# Reading the interface between a minibinder and RecR

The starting design is a 92-residue minibinder with three helices and a tail, set against the bacterial recombination protein RecR.

Target sequence: MCVVENVQDVLAIENTQQYNGLYHVLGGIISPIDGIGPNDLEIESLVERVKTGEVKEVILALASTMEGDTTNFYISRKLKGVDVKLTVIARGISVGDELEYTDEVTLGRSILNRTIIEG

Starting design: DAELRRLYNNLRRLFYKLLRTEGYSEAEIQRALSKIDFFRSSMEEANEAEKRVMRRILRYLAADIREAIAEAEEDVRRGGHHHRRRRHHHHQ

Binder helix 1 rests on target P32 and I33, while helices 2 and 3 cover the surface around target M66, T70, F73 and Y74. Salt bridges reach target D40, R77 and K80.

All structures and binding outcomes here are computer predictions, not measurements. Each mutant is made from, and compared with, the best design so far, called the template.

## I57->M

Problem: Binder I57, in helix 3, lies against target T70 and F73. How does methionine fare there?

Solution: The edit is predicted to be damaging and is dropped. The mutant has no reliable pose, so we can only suppose that a flexible chain fills this space less snugly.

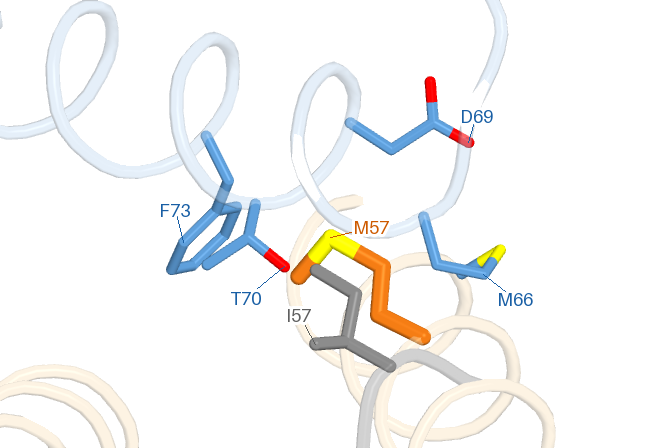
I57->M near target M66, D69, T70 and F73, with the old side chain gray, the new one orange and target residues blue. Dashes in these pictures mark polar contacts in a single prediction; the text follows the consensus of the predictions, so the two can differ.

## E50->Q

Problem: Binder E50, in helix 3, forms salt bridges with target R77 and K80. What happens with a neutral amide?

Solution: This mutant is expected to be a weaker binder, so E50 stays. Its placement is uncertain, but glutamine is close to glutamate in shape, which points to the missing charge.

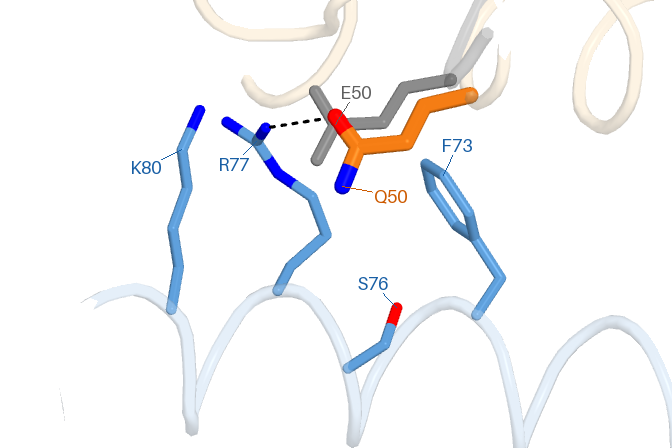
E50->Q with target F73, R77 and K80.

## F39->N

Problem: Binder F39, in helix 2, only grazes target T70. What follows from making it asparagine?

Solution: The edit is predicted to be damaging, and the template stands. No dependable pose emerges to explain why. Perhaps the ring supports the binder's own helix packing, which a small polar residue would do poorly.

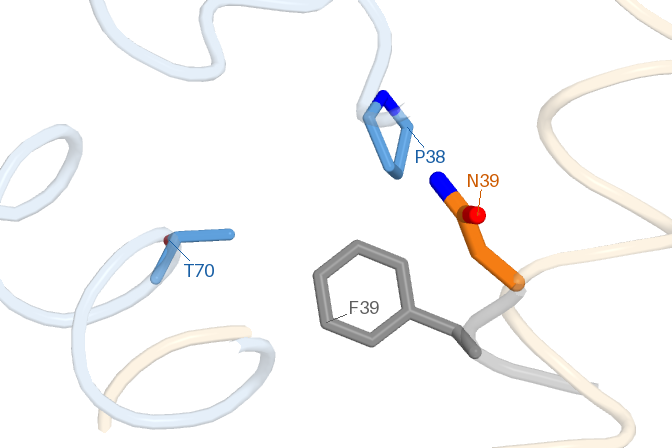
F39->N, laid onto the earlier design's pose, with target P38 and T70.

## L61->H

Problem: Binder L61, in helix 3, makes faint contact with target P32 and T70. What does histidine do here?

Solution: The mutant is expected to be a far stronger binder and becomes the template. H61 settles against target P32 and hydrogen-bonds to T70. Its ring probably suits this mixed site by offering a flat face to proline and a polar nitrogen to threonine.

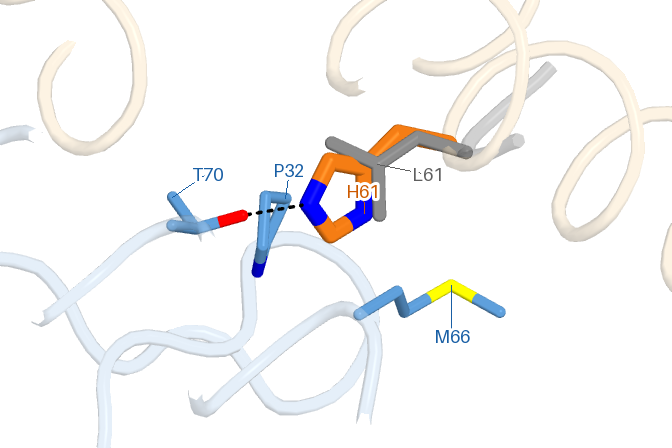
L61->H with target P32, M66 and T70.

## I65->T

Problem: Binder I65, in helix 3, has no persistent contact with the target. How does the smaller, more polar threonine compare?

Solution: It is predicted to be tolerated, with no gain, so I65 remains. T65 just brushes target I33, apparently too lightly to matter.

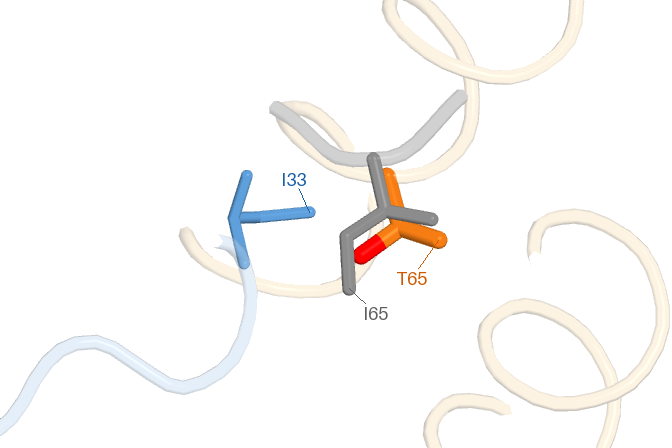
I65->T with target I33.

## E45->D and M54->L

Problem: In the current template, binder E45 in helix 2 only skims target R77 and K80, while binder M54 in helix 3 leans on target F73. What comes of shortening both?

Solution: Together the edits are predicted to be advantageous, and both are kept. D45 forms a salt bridge with target R77, and L54 stays against F73. Binder R56 gains packing with target M66, while binder E50 loses its packing with R77. Shorter chains may hold their partners more steadily, but neither edit can be credited alone.

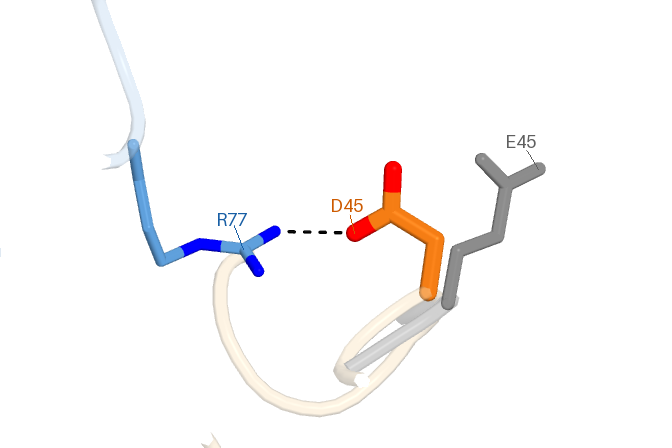
E45->D with target R77.

## F15->Y and K35->M

Problem: Binder F15, in helix 1, rests on target P32. Binder K35, in helix 2, lies along target G37 and pairs with D40. What is the net effect of tyrosine and methionine?

Solution: The mutant is expected to be a weaker binder and is set aside. Y15 still meets target P32 and hydrogen-bonds to its backbone, while M35 touches target P32, G35, I36 and G37. However, the salt bridge disappears, the pose shifts, and binder R86 leaves target I33. These changes may outweigh the new contacts, though each edit's share is unknown.

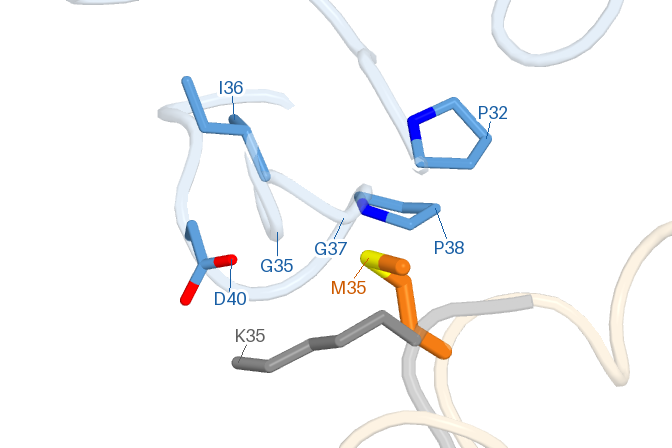
K35->M with target P32, G35, I36, G37 and D40.

## I57->L

Problem: Binder I57 still sits on target T70 and F73. Does its isomer, leucine, behave differently?

Solution: Leucine is predicted to be advantageous and enters the template. It keeps those partners and reaches target D69. Elsewhere, binder S42 hydrogen-bonds to target R77 through its side chain instead of its backbone, binder Y60 meets target E67, and binder R86 loses target I33. Given the methionine result, shape seems to matter here beyond hydrophobicity.

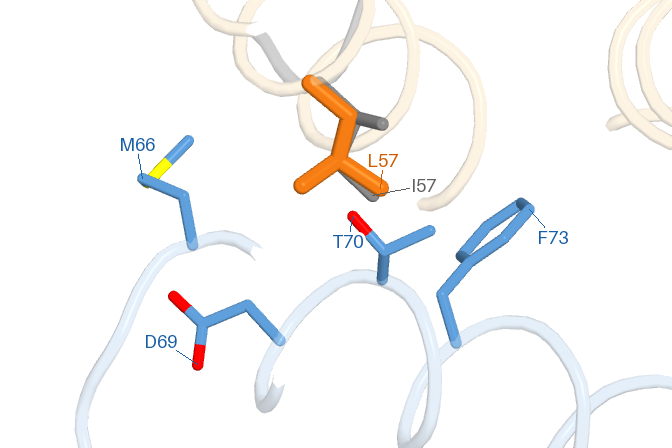
I57->L with target M66, D69, T70 and F73.

## F15->L

Problem: The ring of binder F15 lies against target P32. What if leucine replaces it?

Solution: This mutant is expected to be a stronger binder and takes over as the template. L15 hardly reaches target P32, so the contacts do not explain the gain. A smaller residue might let neighbouring parts of the binder settle better.

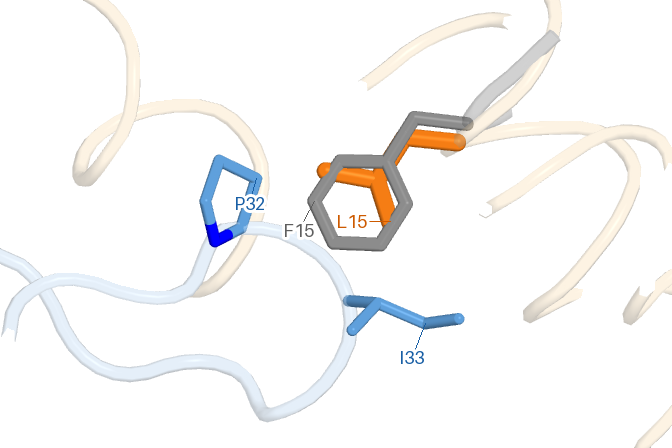
F15->L with target P32 and I33.

## E48->P

Problem: Binder E48, early in helix 3, has no regular partner on the target. What does proline do?

Solution: The edit is predicted to be tolerated, without benefit, and is not kept. P48 also stays clear of the target. Proline often fits a helix's first turn, which may be why it costs nothing evident.

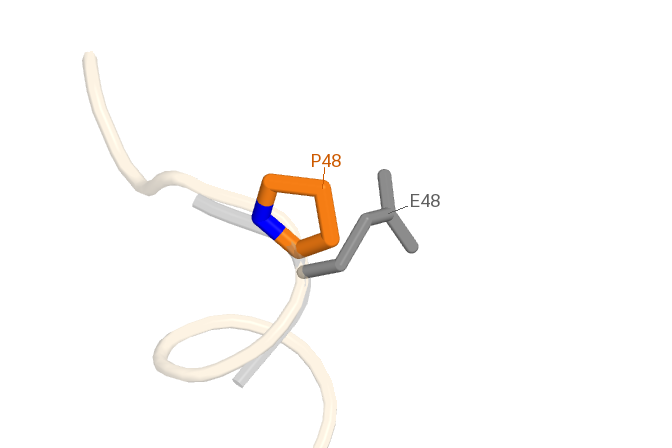
E48->P, with no target residue close enough to draw.

## R86->N

Problem: Binder R86, in the tail, glances off target D34. How does uncharged asparagine compare?

Solution: The mutant is expected to bind about as well, and the template is unchanged. N86 has no lasting target contact, suggesting that the original touch contributes little.

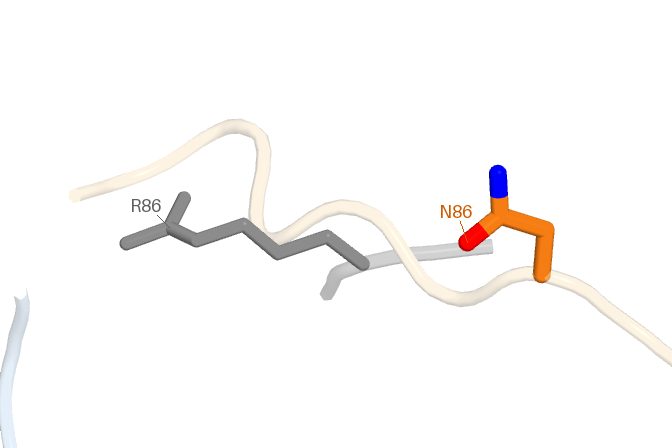
R86->N, with the old binder laid onto the new pose and no target residue near enough to draw.

## R85->Y

Problem: Binder R85, also in the tail, holds no stable contact with the target. Does an aromatic ring make a difference?

Solution: Tyrosine is predicted to be neutral, so R85 stays. Y85 finds no steady partner either. Binder H88 now meets target D34, seemingly to little effect.

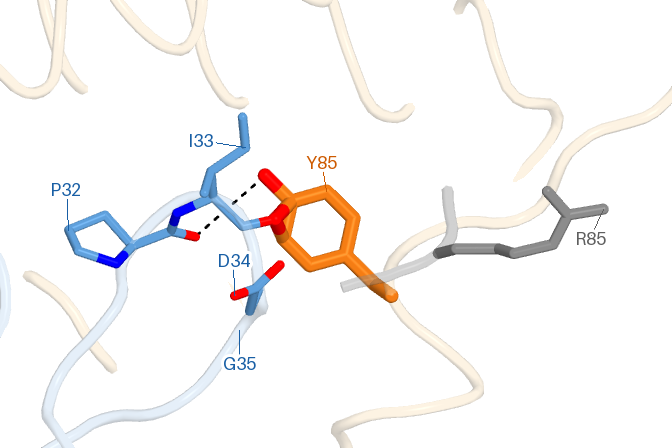
R85->Y, with the old binder laid onto the new pose, near target P32, I33, D34 and G35.

## V53->T

Problem: Binder V53, in helix 3, presses on target F73. What happens when a hydroxyl replaces one methyl group?

Solution: The edit is predicted to be tolerated, though no better, and is left out. T53 maintains the contact with target F73, probably because threonine has nearly the shape of valine.

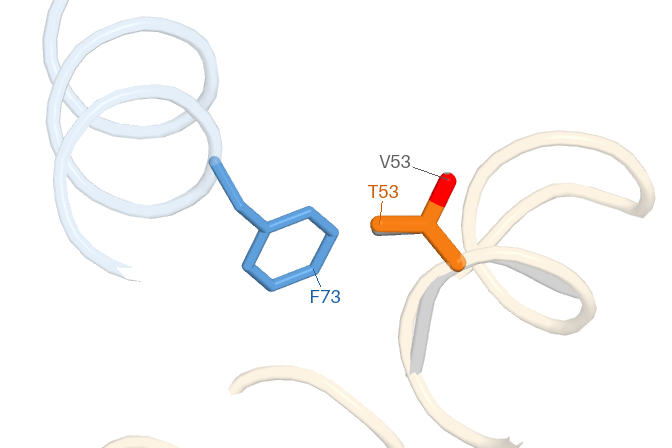
V53->T with target F73.

## S42->L

Problem: Binder S42, in helix 2, touches target F73 and R77 and hydrogen-bonds to the latter. How does a larger, nonpolar residue fare?

Solution: The mutant is expected to be a comparable binder, and S42 is retained. L42 contacts target F73, Y74 and R77, with a backbone hydrogen bond to R77. Binder E50 and H61 gain packing with target R77 and E67 respectively, but binder D45 loses its salt bridge. The gains and losses plausibly cancel.

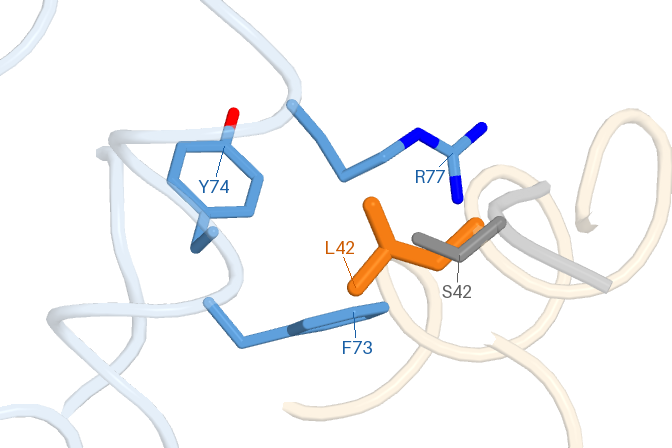
S42->L with target F73, Y74 and R77.

## F38->M

Problem: Binder F38, in helix 2, sits among target I30, P38, T70 and Y74. What results from exchanging it for methionine?

Solution: The exchange is predicted to be damaging and is discarded. M38 holds target P38 and Y74 but gives up I30 and T70, and binder S42 loses its hydrogen bond to target R77. The broad ring likely spans this patch better than a slender chain.

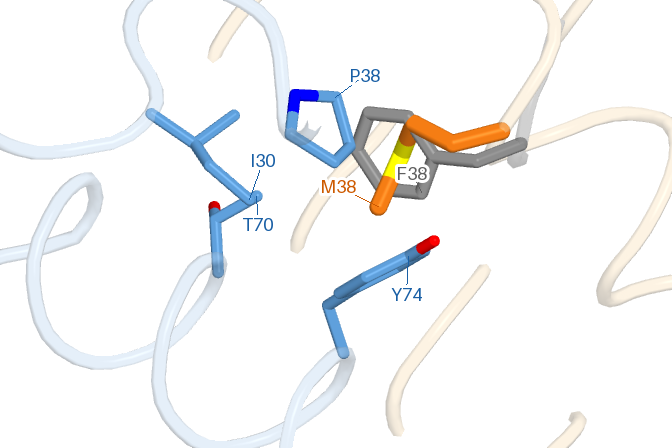
F38->M with target I30, P38, T70 and Y74.

## R56->S

Problem: Binder R56, in helix 3, lies against target M66 and forms a salt bridge with D69. What does serine change?

Solution: Serine is predicted to be tolerated, with no advantage, so the template keeps R56. S56 lacks the bridge and scarcely reaches target M66. The ion pair may only just repay the cost of ordering arginine and displacing water.

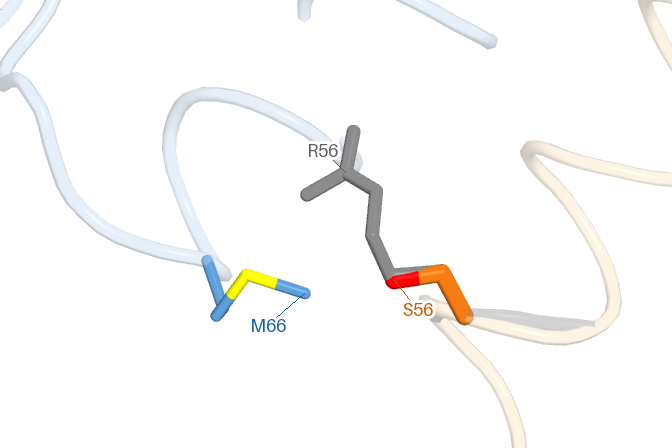
R56->S, with the old binder laid onto the new pose, beside target M66.

## H61->L

Problem: Binder H61 rests on target P32 and hydrogen-bonds to T70. How does leucine compare now that nearby residues have changed?

Solution: The mutant is expected to be a weaker binder, so H61 stays. L61 contacts target P32 and M66 but cannot make the hydrogen bond. Binder L15 gains packing with target P32, while binder R56 loses target M66 and binder Y60 loses its hydrogen bond to target E67. Both directions of this swap suggest that the polar ring matters.

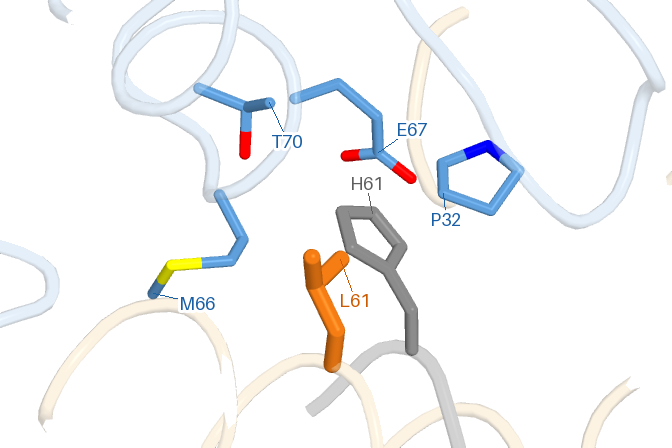
H61->L with target P32, M66, E67 and T70.

## R84->G

Problem: Binder R84, in the tail, leans on target I33 and hydrogen-bonds to its backbone. What happens without the side chain?

Solution: The mutant is expected to bind much as the template does and is not adopted. G84 has no sustained target contact. A mobile tail may gain little from such interactions.

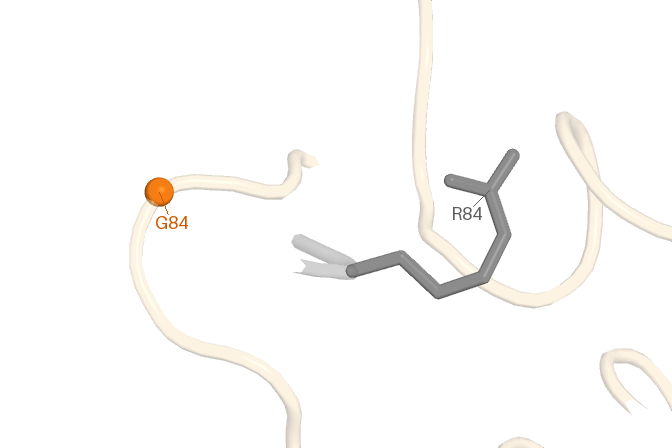
R84->G, with the old binder laid onto the new pose and no target residue within drawing range.

## The resulting design and what RecR wants

The best design carries F15->L, E45->D, M54->L, I57->L and L61->H. It is expected to be a far stronger binder than the start, and its interface is modelled with confidence.

Final design: DAELRRLYNNLRRLLYKLLRTEGYSEAEIQRALSKIDFFRSSMEDANEAEKRVLRRLLRYHAADIREAIAEAEEDVRRGGHHHRRRRHHHHQ

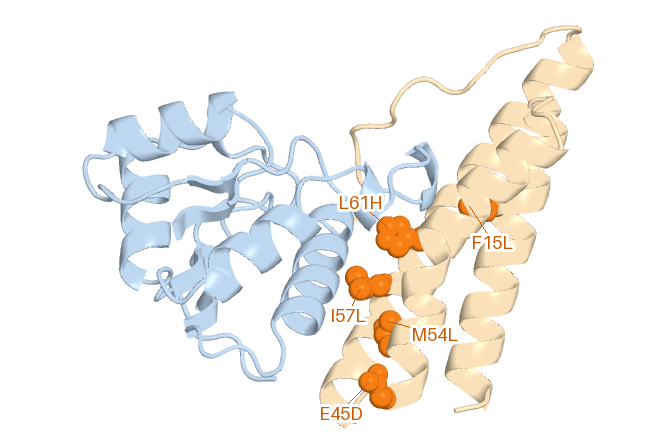
The final complex, with the target pale blue, the binder pale orange and side chains that differ from the start as orange spheres.

The predictions favor a closely fitted hydrophobic centre with a polar partner for target T70. On the binder, that means histidine at 61, an aromatic ring at 38 across target I30, P38, T70 and Y74, and leucine at 57 against target D69, T70 and F73. Binder positions 53 and 54 also cover F73, with valine or threonine acceptable at 53. Leucine is preferred to phenylalanine at 15.

Around that centre, the predictions favor complementary charge, most clearly binder E50 facing target R77 and K80. Binder D45 facing R77 and K35 facing target D40 fit the pattern, although the evidence for them, as for binder L54, comes from paired edits.

The binder edits to avoid, by these predictions, are methionine at 38 or 57, asparagine at 39, glutamine at 50, leucine at 61, and tyrosine at 15 combined with methionine at 35. The substitutions tried at 42, 48, 56, 65 and 84 to 86 make little predicted difference, even where they remove a visible contact.